# Designing a minibinder against glycine cleavage system H protein

Our target is the glycine cleavage system H protein from Mycoplasmopsis.

Target sequence: MKKLIGKFTLEYLDDKYEYVLRLTPDAQDELISIKELKILVKENSVYSTDELFMIIHTAKEEKEFKMPIKASIIKINNSILAKPSLISSVYDDENWIATLKDINKEEYDKLDEFAMWDRYQSLIS

Starting binder: SEEAERRSARKVARRARAAREAGAPPALLELEADGRSFSALLLRNGNVVVVSEGLNAYKLNEDDEIVVAVPIASRGERRQFLAELRPIARAQQ

Co-folded model of the target and the binder:
């Protein structure tokens, strides 16, 4: 299950006690012609809400992304660093930005579900 | 207008069925009707899913009647929904 937070989704992996950070589909769609992507945070470090963590240069503009929630960084997706267009992939194994830990569970549990698929299930049944 | 788009969606559903009857393999089709663009998929159960560029999606039954109409929340969600329809189309071989 994914939760919505700002321009991101957070997916809690119950078996690993980890969270996966991704852009929402809408945020991905806004990234036209990605030229460069920089990650400004480091693995094994803690960052607070609103700390700048990523900058994406597109053909039209520079977009700044801030930490949506206090968290520790476990891993950064090196594939996105090598090929920035992967951040906008529709495939979850390609588009993830980072895995996180030490997120306040009560704050996570209060987030709205990102239930995109539930909205469209009636179409395919 | 919404009513005009719904009429075009029914035409698209008929064309998706006609393509399959003519021997086209199961696939997510890109179709145009009345100047409007759609993606369409005929499901094994006989229903057609039609997704407009106007951020609406429809389910049409075997009589080409709209039985579900759902707004799509954004272009990003439209893109993701279409991407998830492709494996469904492939699975129908």
């Amino acid at each position: 299950m994914k939760k919505l937070i700002g321009k991101f989704t957070l997916e809690y992996l119950d078996d690993k006690y980890e969270y996966v950070l991704r852009l929402t589909p809408d945020a991905q769609d806004e990234l036209i012609s990605i030229k460069e992507l920089k990650i400004l945070v480091k693995e094994n470090s803690v960052y607070s809400t609103d700390e700048l963590f990523m900058i994406i240069h597109t053909a039209k503009e520079e977009k700044e992304f801030k930490m949506p929630i206090k968290a520790s960084i476990i891993k950064i997706n090196n594939s996105i660093l090598a090929k920035p267009s992967l951040i906008s992939s529709v495939y979850d194994d390609e588009n993830w930005i980072a895995t996180l830990k030490d997120i306040n569970k009560e704050e996570y549990d209060k987030l709205d579900e990102f239930a995109m698929w539930d909205r469209y299930q009636s179409l395919i049944s | 207008s919404e009513e005009a788009e719904r009429r075009s969606a029914r035409k698209v559903a008929r064309r998706a069925r006609a393509a399959r009857e003519a021997g086209a393999p199961p696939a997510l089709l890109e179709l145009e009707a009345d100047g409007r663009s759609f993606s369409a998929l005929l499901l094994r159960n006989g229903n057609v899913v039609v997704v407009s560029e106007g951020l609406n999606a429809y389910k049409l039954n075997e009589d080409d009647e709209i039985v579900v109409a759902v707004p799509i929340a954004s272009r990003g969600e439209r893109r993701q929904f279409l991407a998830e329809l492709r494996p469904i189309a492939r699975a129908q071989q």

The structures and binding outcomes we will see are all computational predictions, not experimental measurements.

## K59S + P87D

Adding K59S + P87D to the binder should make binding tighter. On the binder's fourth strand, Ser59 still rests against target Leu123, but gives up lysine's hydrogen bonds to the backbone of Ser122 and Ser125. In the binder's second helix, Asp87 just grazes target Tyr91. Replacing proline may steady that helix, though we cannot separate the two mutations. This mutant becomes the parent, the design we build on.

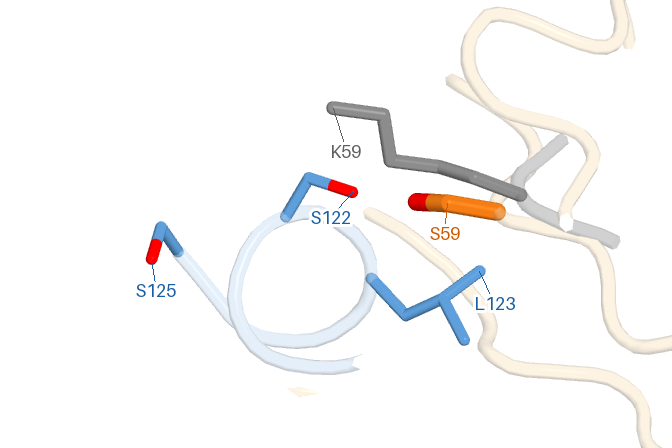
K59S beside target Ser122, Leu123 and Ser125, with the old side chain gray, the new one orange and target residues blue. Only one of the repeated predictions is pictured each time, with dashes for its possible hydrogen bonds; some don't hold up in repeat predictions, and the text doesn't count them.

## E84F + D87P

For the E84F + D87P mutant, predicted binding strength shrinks. In the second helix, Phe84 keeps the contact with target Trp117 and reaches Ile124, but binder Ile88 loses Ile124 and binder Glu77 stops packing against Tyr120. The ring may displace a neighbor, or the returning proline may disturb the helix. We keep the parent.

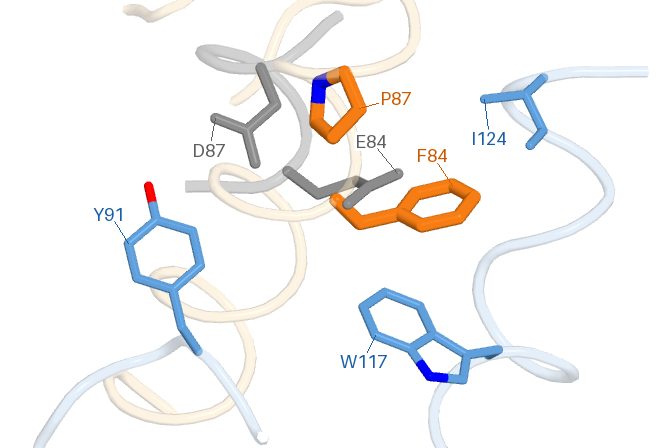
E84F + D87P with target Tyr91, Trp117 and Ile124.

## G54D + E77M

Carrying G54D + E77M, the binder is expected to bind worse than the parent. Glu77, in the second helix, lies against target Pro25, Met116 and Tyr120, with a salt bridge to Arg119 and a hydrogen bond to Tyr120. Methionine can form neither bond and settles against Phe114 and Met116. Binder loop position 54 has no lasting target contact either way, though losing glycine could strain the loop. Neither mutation is kept.

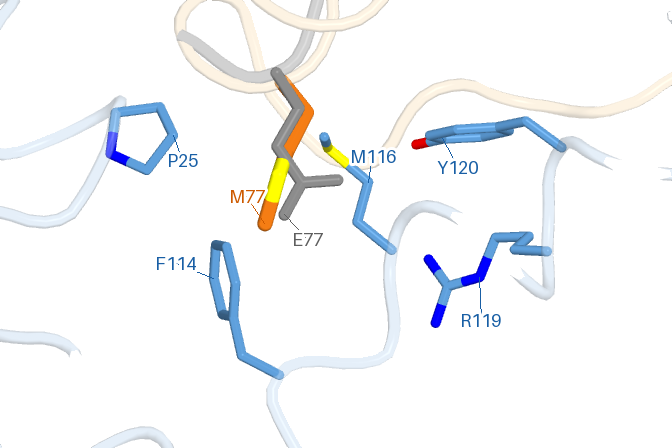
E77M among target Pro25, Phe114, Met116, Arg119 and Tyr120.

## S59D + E77D

S59D + E77D is predicted to be highly unfavorable for binding. The model finds no reliable pose, so we can only reason from the parent. Asp59 would put a charge against the target's nonpolar Leu123, and Asp77 may be too short for glutamate's bonds to Arg119 and Tyr120. The parent stands.

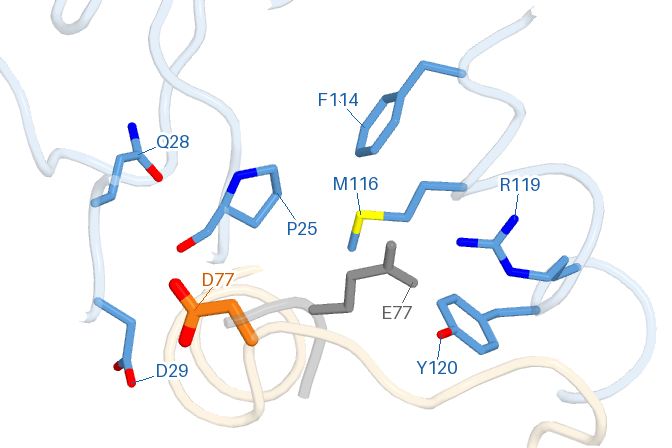
E77D laid onto the parent's pose, with target Pro25, Met116, Arg119, Tyr120 and nearby residues.

## V70Q + E77I + R79N

Adding V70Q + E77I + R79N should make binding much weaker. Again the placement is uncertain. In the parent, Val70 on the fifth strand covers target Tyr120 and Leu123, an awkward spot for a polar amide. Isoleucine cannot make Glu77's polar bonds, and asparagine lacks the charge and reach that link binder Arg79 to target Gln28, Asp29 and Ser88. Any of these could matter, and we keep none.

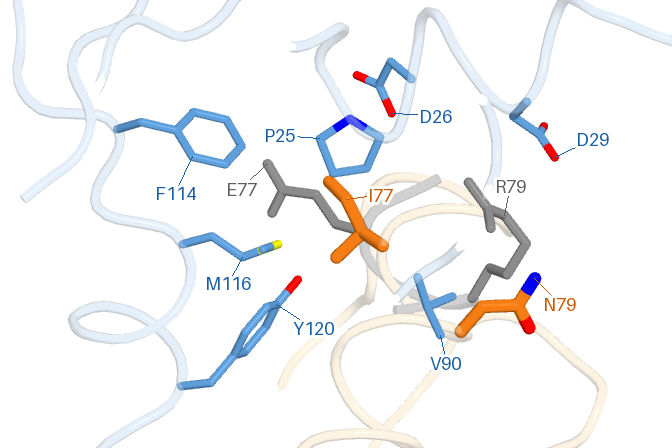
E77I + R79N near target Pro25, Asp29, Val90, Met116 and Tyr120.

## F81Y + D87F

With F81Y + D87F, modeled binding strength falls. Phe81, in the second helix, nestles among target Trp117, Tyr120, Leu123 and Ile124. Tyrosine loses Ile124, perhaps because its hydroxyl suits this greasy patch poorly. Phe87 finds no stable partner, and binder Asn45 loses its hydrogen bond to the backbone of target Ser125. The parent is unchanged.

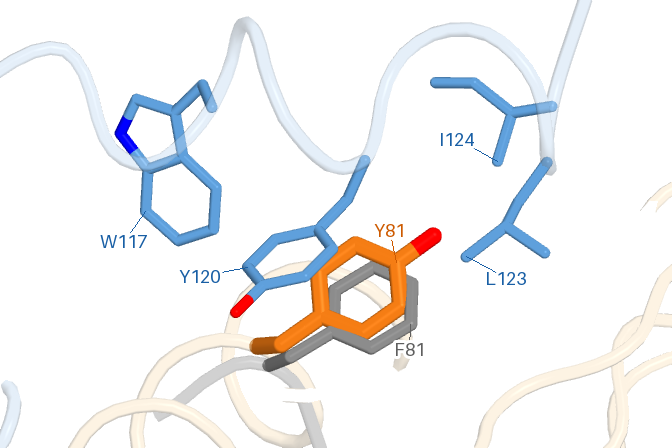
F81Y with target Trp117, Tyr120, Leu123 and Ile124.

## A57Q + I88V

Carrying A57Q + I88V, the binder is predicted to bind far worse than the parent. No trustworthy pose emerges. Ala57 on the fourth strand normally meets target Leu123, where glutamine may be too large and polar. Shortening Ile88, in the second helix, could loosen its contact with target Ile124. We leave both behind.

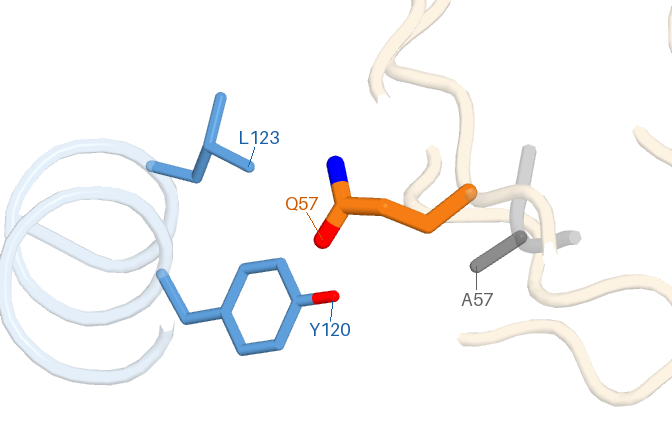
A57Q near target Tyr120 and Leu123.

## R75Q + Q80R + A83S

R75Q + Q80R + A83S is strongly unfavorable for computed binding. All three lie in the second helix. Arg80 gains a salt bridge to target Asp92, but loses glutamine's hydrogen bond to Gln28 and packing against Val90, and approaches the like charge of target Lys2. Ser83 only brushes Val90, where alanine packed, while position 75 remains marginal. The salt bridge apparently cannot repay these costs, and the parent stays.

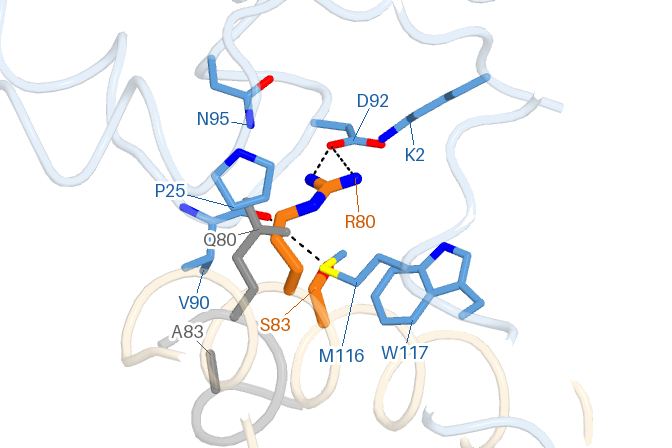
Q80R + A83S with target Lys2, Val90, Asp92 and surrounding residues.

## S59L + A83Q + E84A

Adding S59L + A83Q + E84A should weaken binding. Leu59 and Ala84 preserve the contacts with target Leu123 and Trp117, respectively, and Gln83 adds packing and a hydrogen bond to Tyr91. Binder Arg79 slips off target Val90, but overall the contacts do not explain the decline. We stay with the parent.

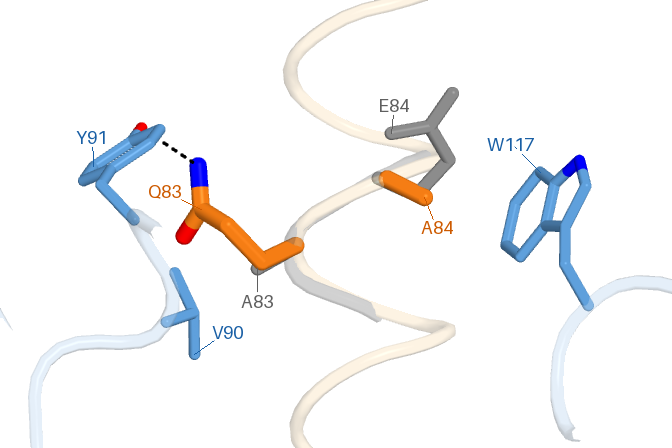
A83Q + E84A with target Val90, Tyr91 and Trp117.

## V68A + S74P + E77D

For V68A + S74P + E77D, expected binding strength drops sharply. The model cannot place this mutant with confidence. Alanine would cover less of target Ser122 and Leu123 than the fifth strand's Val68, and proline removes the loop hydroxyl of Ser74, which hydrogen-bonds to target Asp26. Asp77 again accompanies a large setback, but never appears alone. Nothing carries forward.

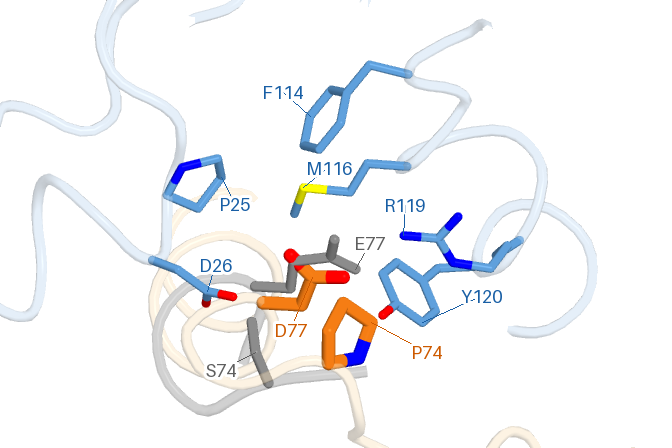
E77D + S74P laid onto the parent's pose, near target Asp26, Arg119 and Tyr120.

## G76Y + E77W + D87M

Carrying G76Y + E77W + D87M, the binder should bind far worse than the parent. We have no dependable pose here. Gly76 skims target Pro25, Asp26 and Asp29, so large rings at this position and the next may crowd the second helix out. Met87 replaces an aspartate with little target contact. The parent remains.

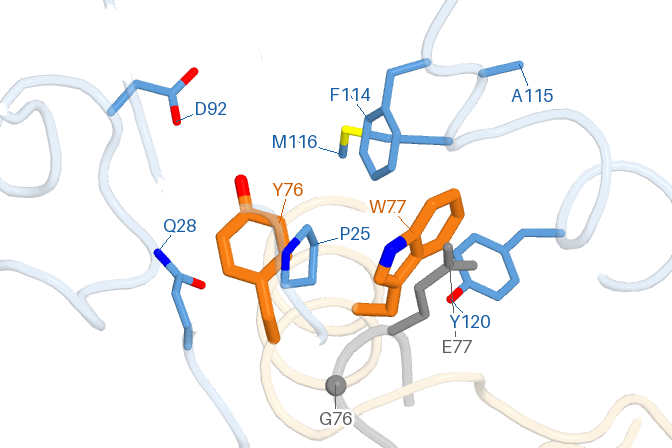
E77W + G76Y near target Pro25, Gln28, Phe114, Met116 and Tyr120.

## V49W + L85I

V49W + L85I is modeled as very unfavorable for binding. The binding arrangement is again unresolved. Val49 on the third strand and Leu85 in the second helix both lightly touch target Ile124, and Val49 also brushes Leu123. Tryptophan may not fit, and isoleucine's branching near the backbone suits helices less well. We discard both.

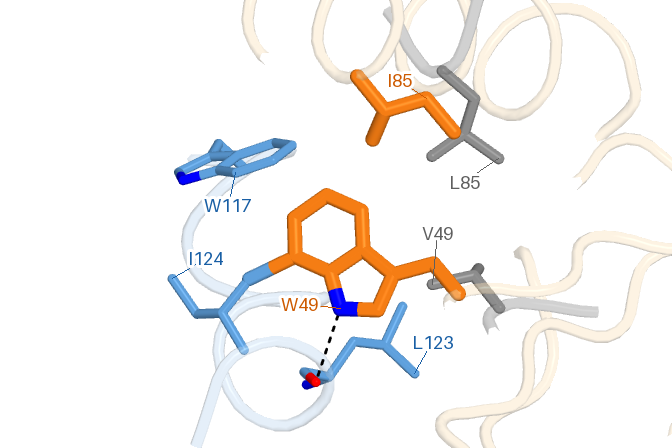
V49W + L85I with target Trp117, Leu123 and Ile124.

## E77M + Q80H

Adding E77M + Q80H should tighten binding. Met77 again trades glutamate's polar bonds for a place against target Phe114 and Met116. His80 retains glutamine's hydrogen bond to target Gln28 and packing against Pro25, Val90 and Met116, while its ring also reaches Trp117. Notice that E77M lost ground alongside G54D, so its partner matters: histidine may help, Asp54 may hurt, or both. This is our new parent.

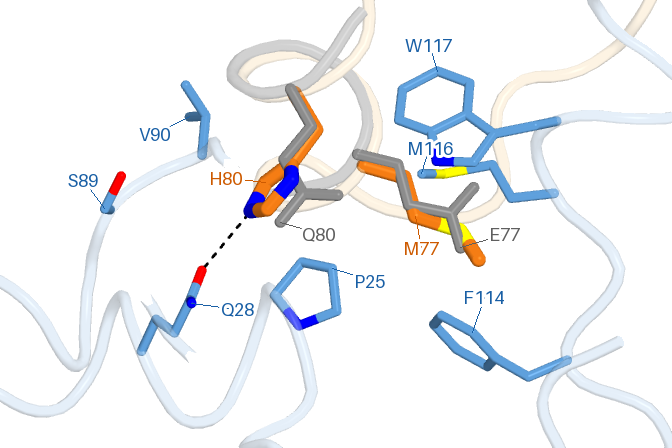
Q80H + E77M with target Pro25, Gln28, Val90, Phe114, Met116 and Trp117.

## A73G + R78L + E84K

For A73G + R78L + E84K, predicted binding strength grows. Lys84 packs against target Trp117, which glutamate only grazes in the parent; a long, positively charged side chain can suit an aromatic face. Gly73 and Leu78 lightly touch target Arg119 and Tyr120, respectively. The backbone of binder Ile72 gains a hydrogen bond to Tyr120, perhaps because glycine lets the loop adjust, although some contacts elsewhere fade. The credit belongs to the set, and all three enter the parent.

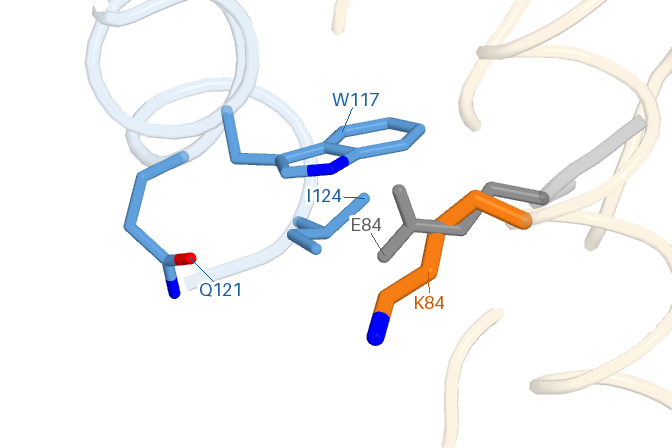
E84K with target Trp117, Gln121 and Ile124.

## A57L + Y58T

Carrying A57L + Y58T, the binder is expected to bind much worse than the parent. Both fourth-strand positions lose touch with target Leu123, as does binder Ser59, and binder Val68 leaves Ser122. Leucine may be too bulky, or losing tyrosine may unsettle the sheet. We keep the parent.

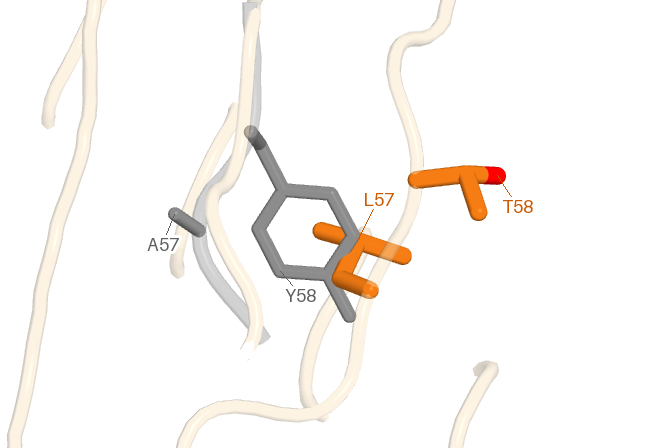
A57L + Y58T with the old binder laid onto the new pose, and no target residue near enough to draw.

## A4E + R75P

A4E + R75P is unfavorable for predicted binding. Position 4, in the first helix, makes no lasting target contact. Proline removes Arg75's packing and salt bridge with target Asp29. Binder Arg79 picks up a bridge to Asp29, but the Ile72 hydrogen bond to target Tyr120 disappears, suggesting that the loop shifts. Neither mutation stays.

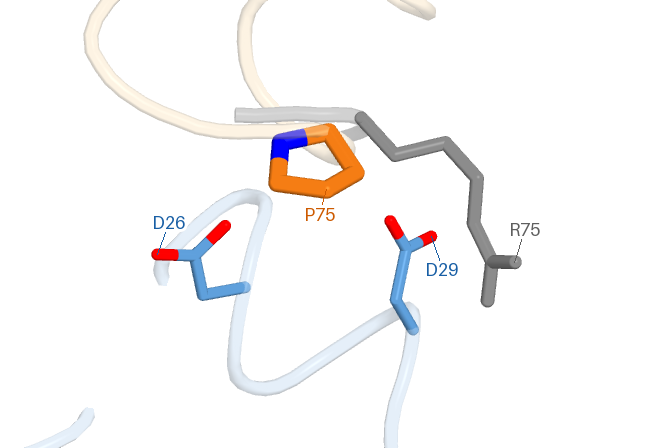
R75P beside target Asp26 and Asp29.

## R75K + G76N + I88V

Adding R75K + G76N + I88V should weaken binding greatly. Lys75 keeps the charge but hardly reaches target Asp29, and Val88 only skims Ile124. Asn76 hydrogen-bonds to target Gln28 and Asp29, yet binder Arg79 loses its own bond to Gln28, while Ser59 and Ile72 lose theirs to Leu123 and Tyr120. The new bonds seem to come at the expense of established ones. The parent holds.

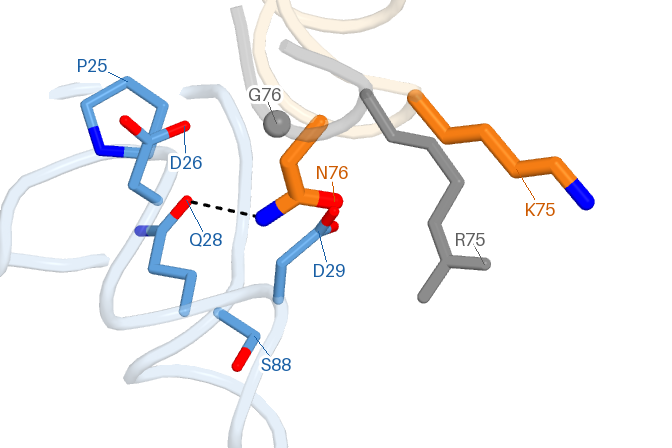
G76N + R75K with target Pro25, Asp26, Gln28, Asp29 and Ser88.

## S59R + H80Q

For S59R + H80Q, computed binding strength falls steeply. Arg59 hydrogen-bonds to the backbone of target Ser122 instead of Leu123. Gln80 packs much as histidine does but misses target Gln28, and binder Ile72 loses its bond to Tyr120. This fits a preference for Ser59 and His80 without isolating either, and we retain both.

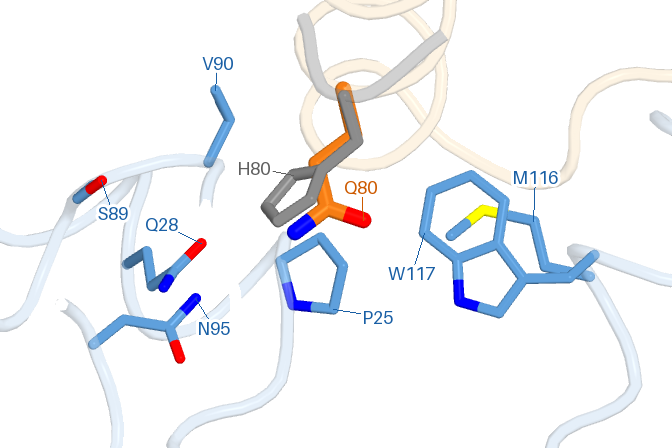
H80Q with target Pro25, Gln28, Val90, Met116 and neighboring residues.

## S59N + D87K

Carrying S59N + D87K, the binder should bind far worse than the parent. Asn59 preserves both the packing and the backbone hydrogen bond with target Leu123, and Lys87 gives up only a faint touch on Tyr91. These contacts cannot account for so large a loss, though the charge reversal might contribute. The parent stays.

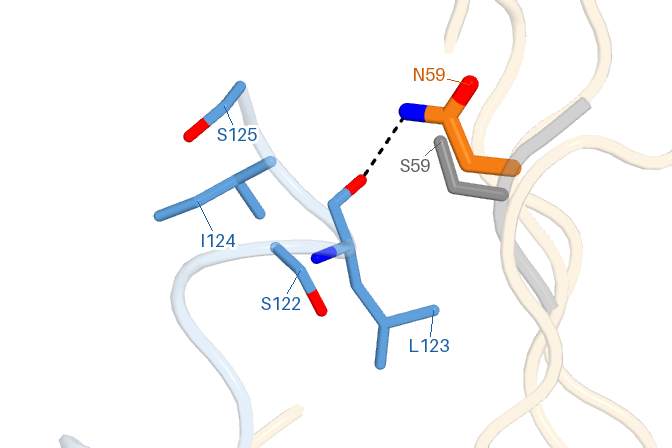
S59N with target Ser122, Leu123, Ile124 and Ser125.

## The resulting design

Our best design carries K59S + A73G + E77M + R78L + Q80H + E84K + P87D. It is predicted to bind far better than the start, with a confidently modeled interface.

Final binder: SEEAERRSARKVARRARAAREAGAPPALLELEADGRSFSALLLRNGNVVVVSEGLNAYSLNEDDEIVVAVPIGSRGMLRHFLAKLRDIARAQQ

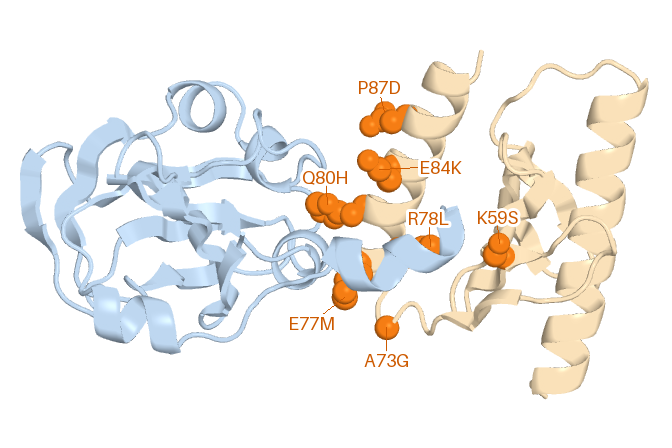
The final complex, with the target pale blue, the binder pale orange and side chains that differ from the start as orange spheres.

## What the predictions favor

So what does this target want? Because mutations always came in groups, each preference is an inference. The predictions favor close nonpolar coverage of target Tyr120, Leu123 and Ile124, supplied by binder Leu43, Ala57, Val68, Val70, Phe81 and Ile88. Beside them, small Ser59 hydrogen-bonds to the backbone of target Leu123, and Asn45 to that of Ser125.

Along the binder's second helix, the models favor flexible Met77 against target Met116, Arg119 and Tyr120. They place His80 against target Pro25, Val90 and Met116 with a hydrogen bond to Gln28, small Ala83 against Val90, and Lys84 against Trp117. The polar edge is served by binder Ser74 bonding to Asp26, Arg75 pairing with Asp29, and Arg79 reaching Gln28 and Ser88. The binder's loop backbone at Pro71 and Ile72 bonds to target Arg119 and Tyr120, and Asp87 is worth retaining despite its minimal contact.

The predictions argue against bulk at binder positions 49, 57, 59 and 76, against shortening Val68 or Ile88, and against aspartate at 77 or arginine at 80. Above all, they favor preserving the existing fit, since several mutants gain a hydrogen bond or salt bridge and are still predicted to bind worse.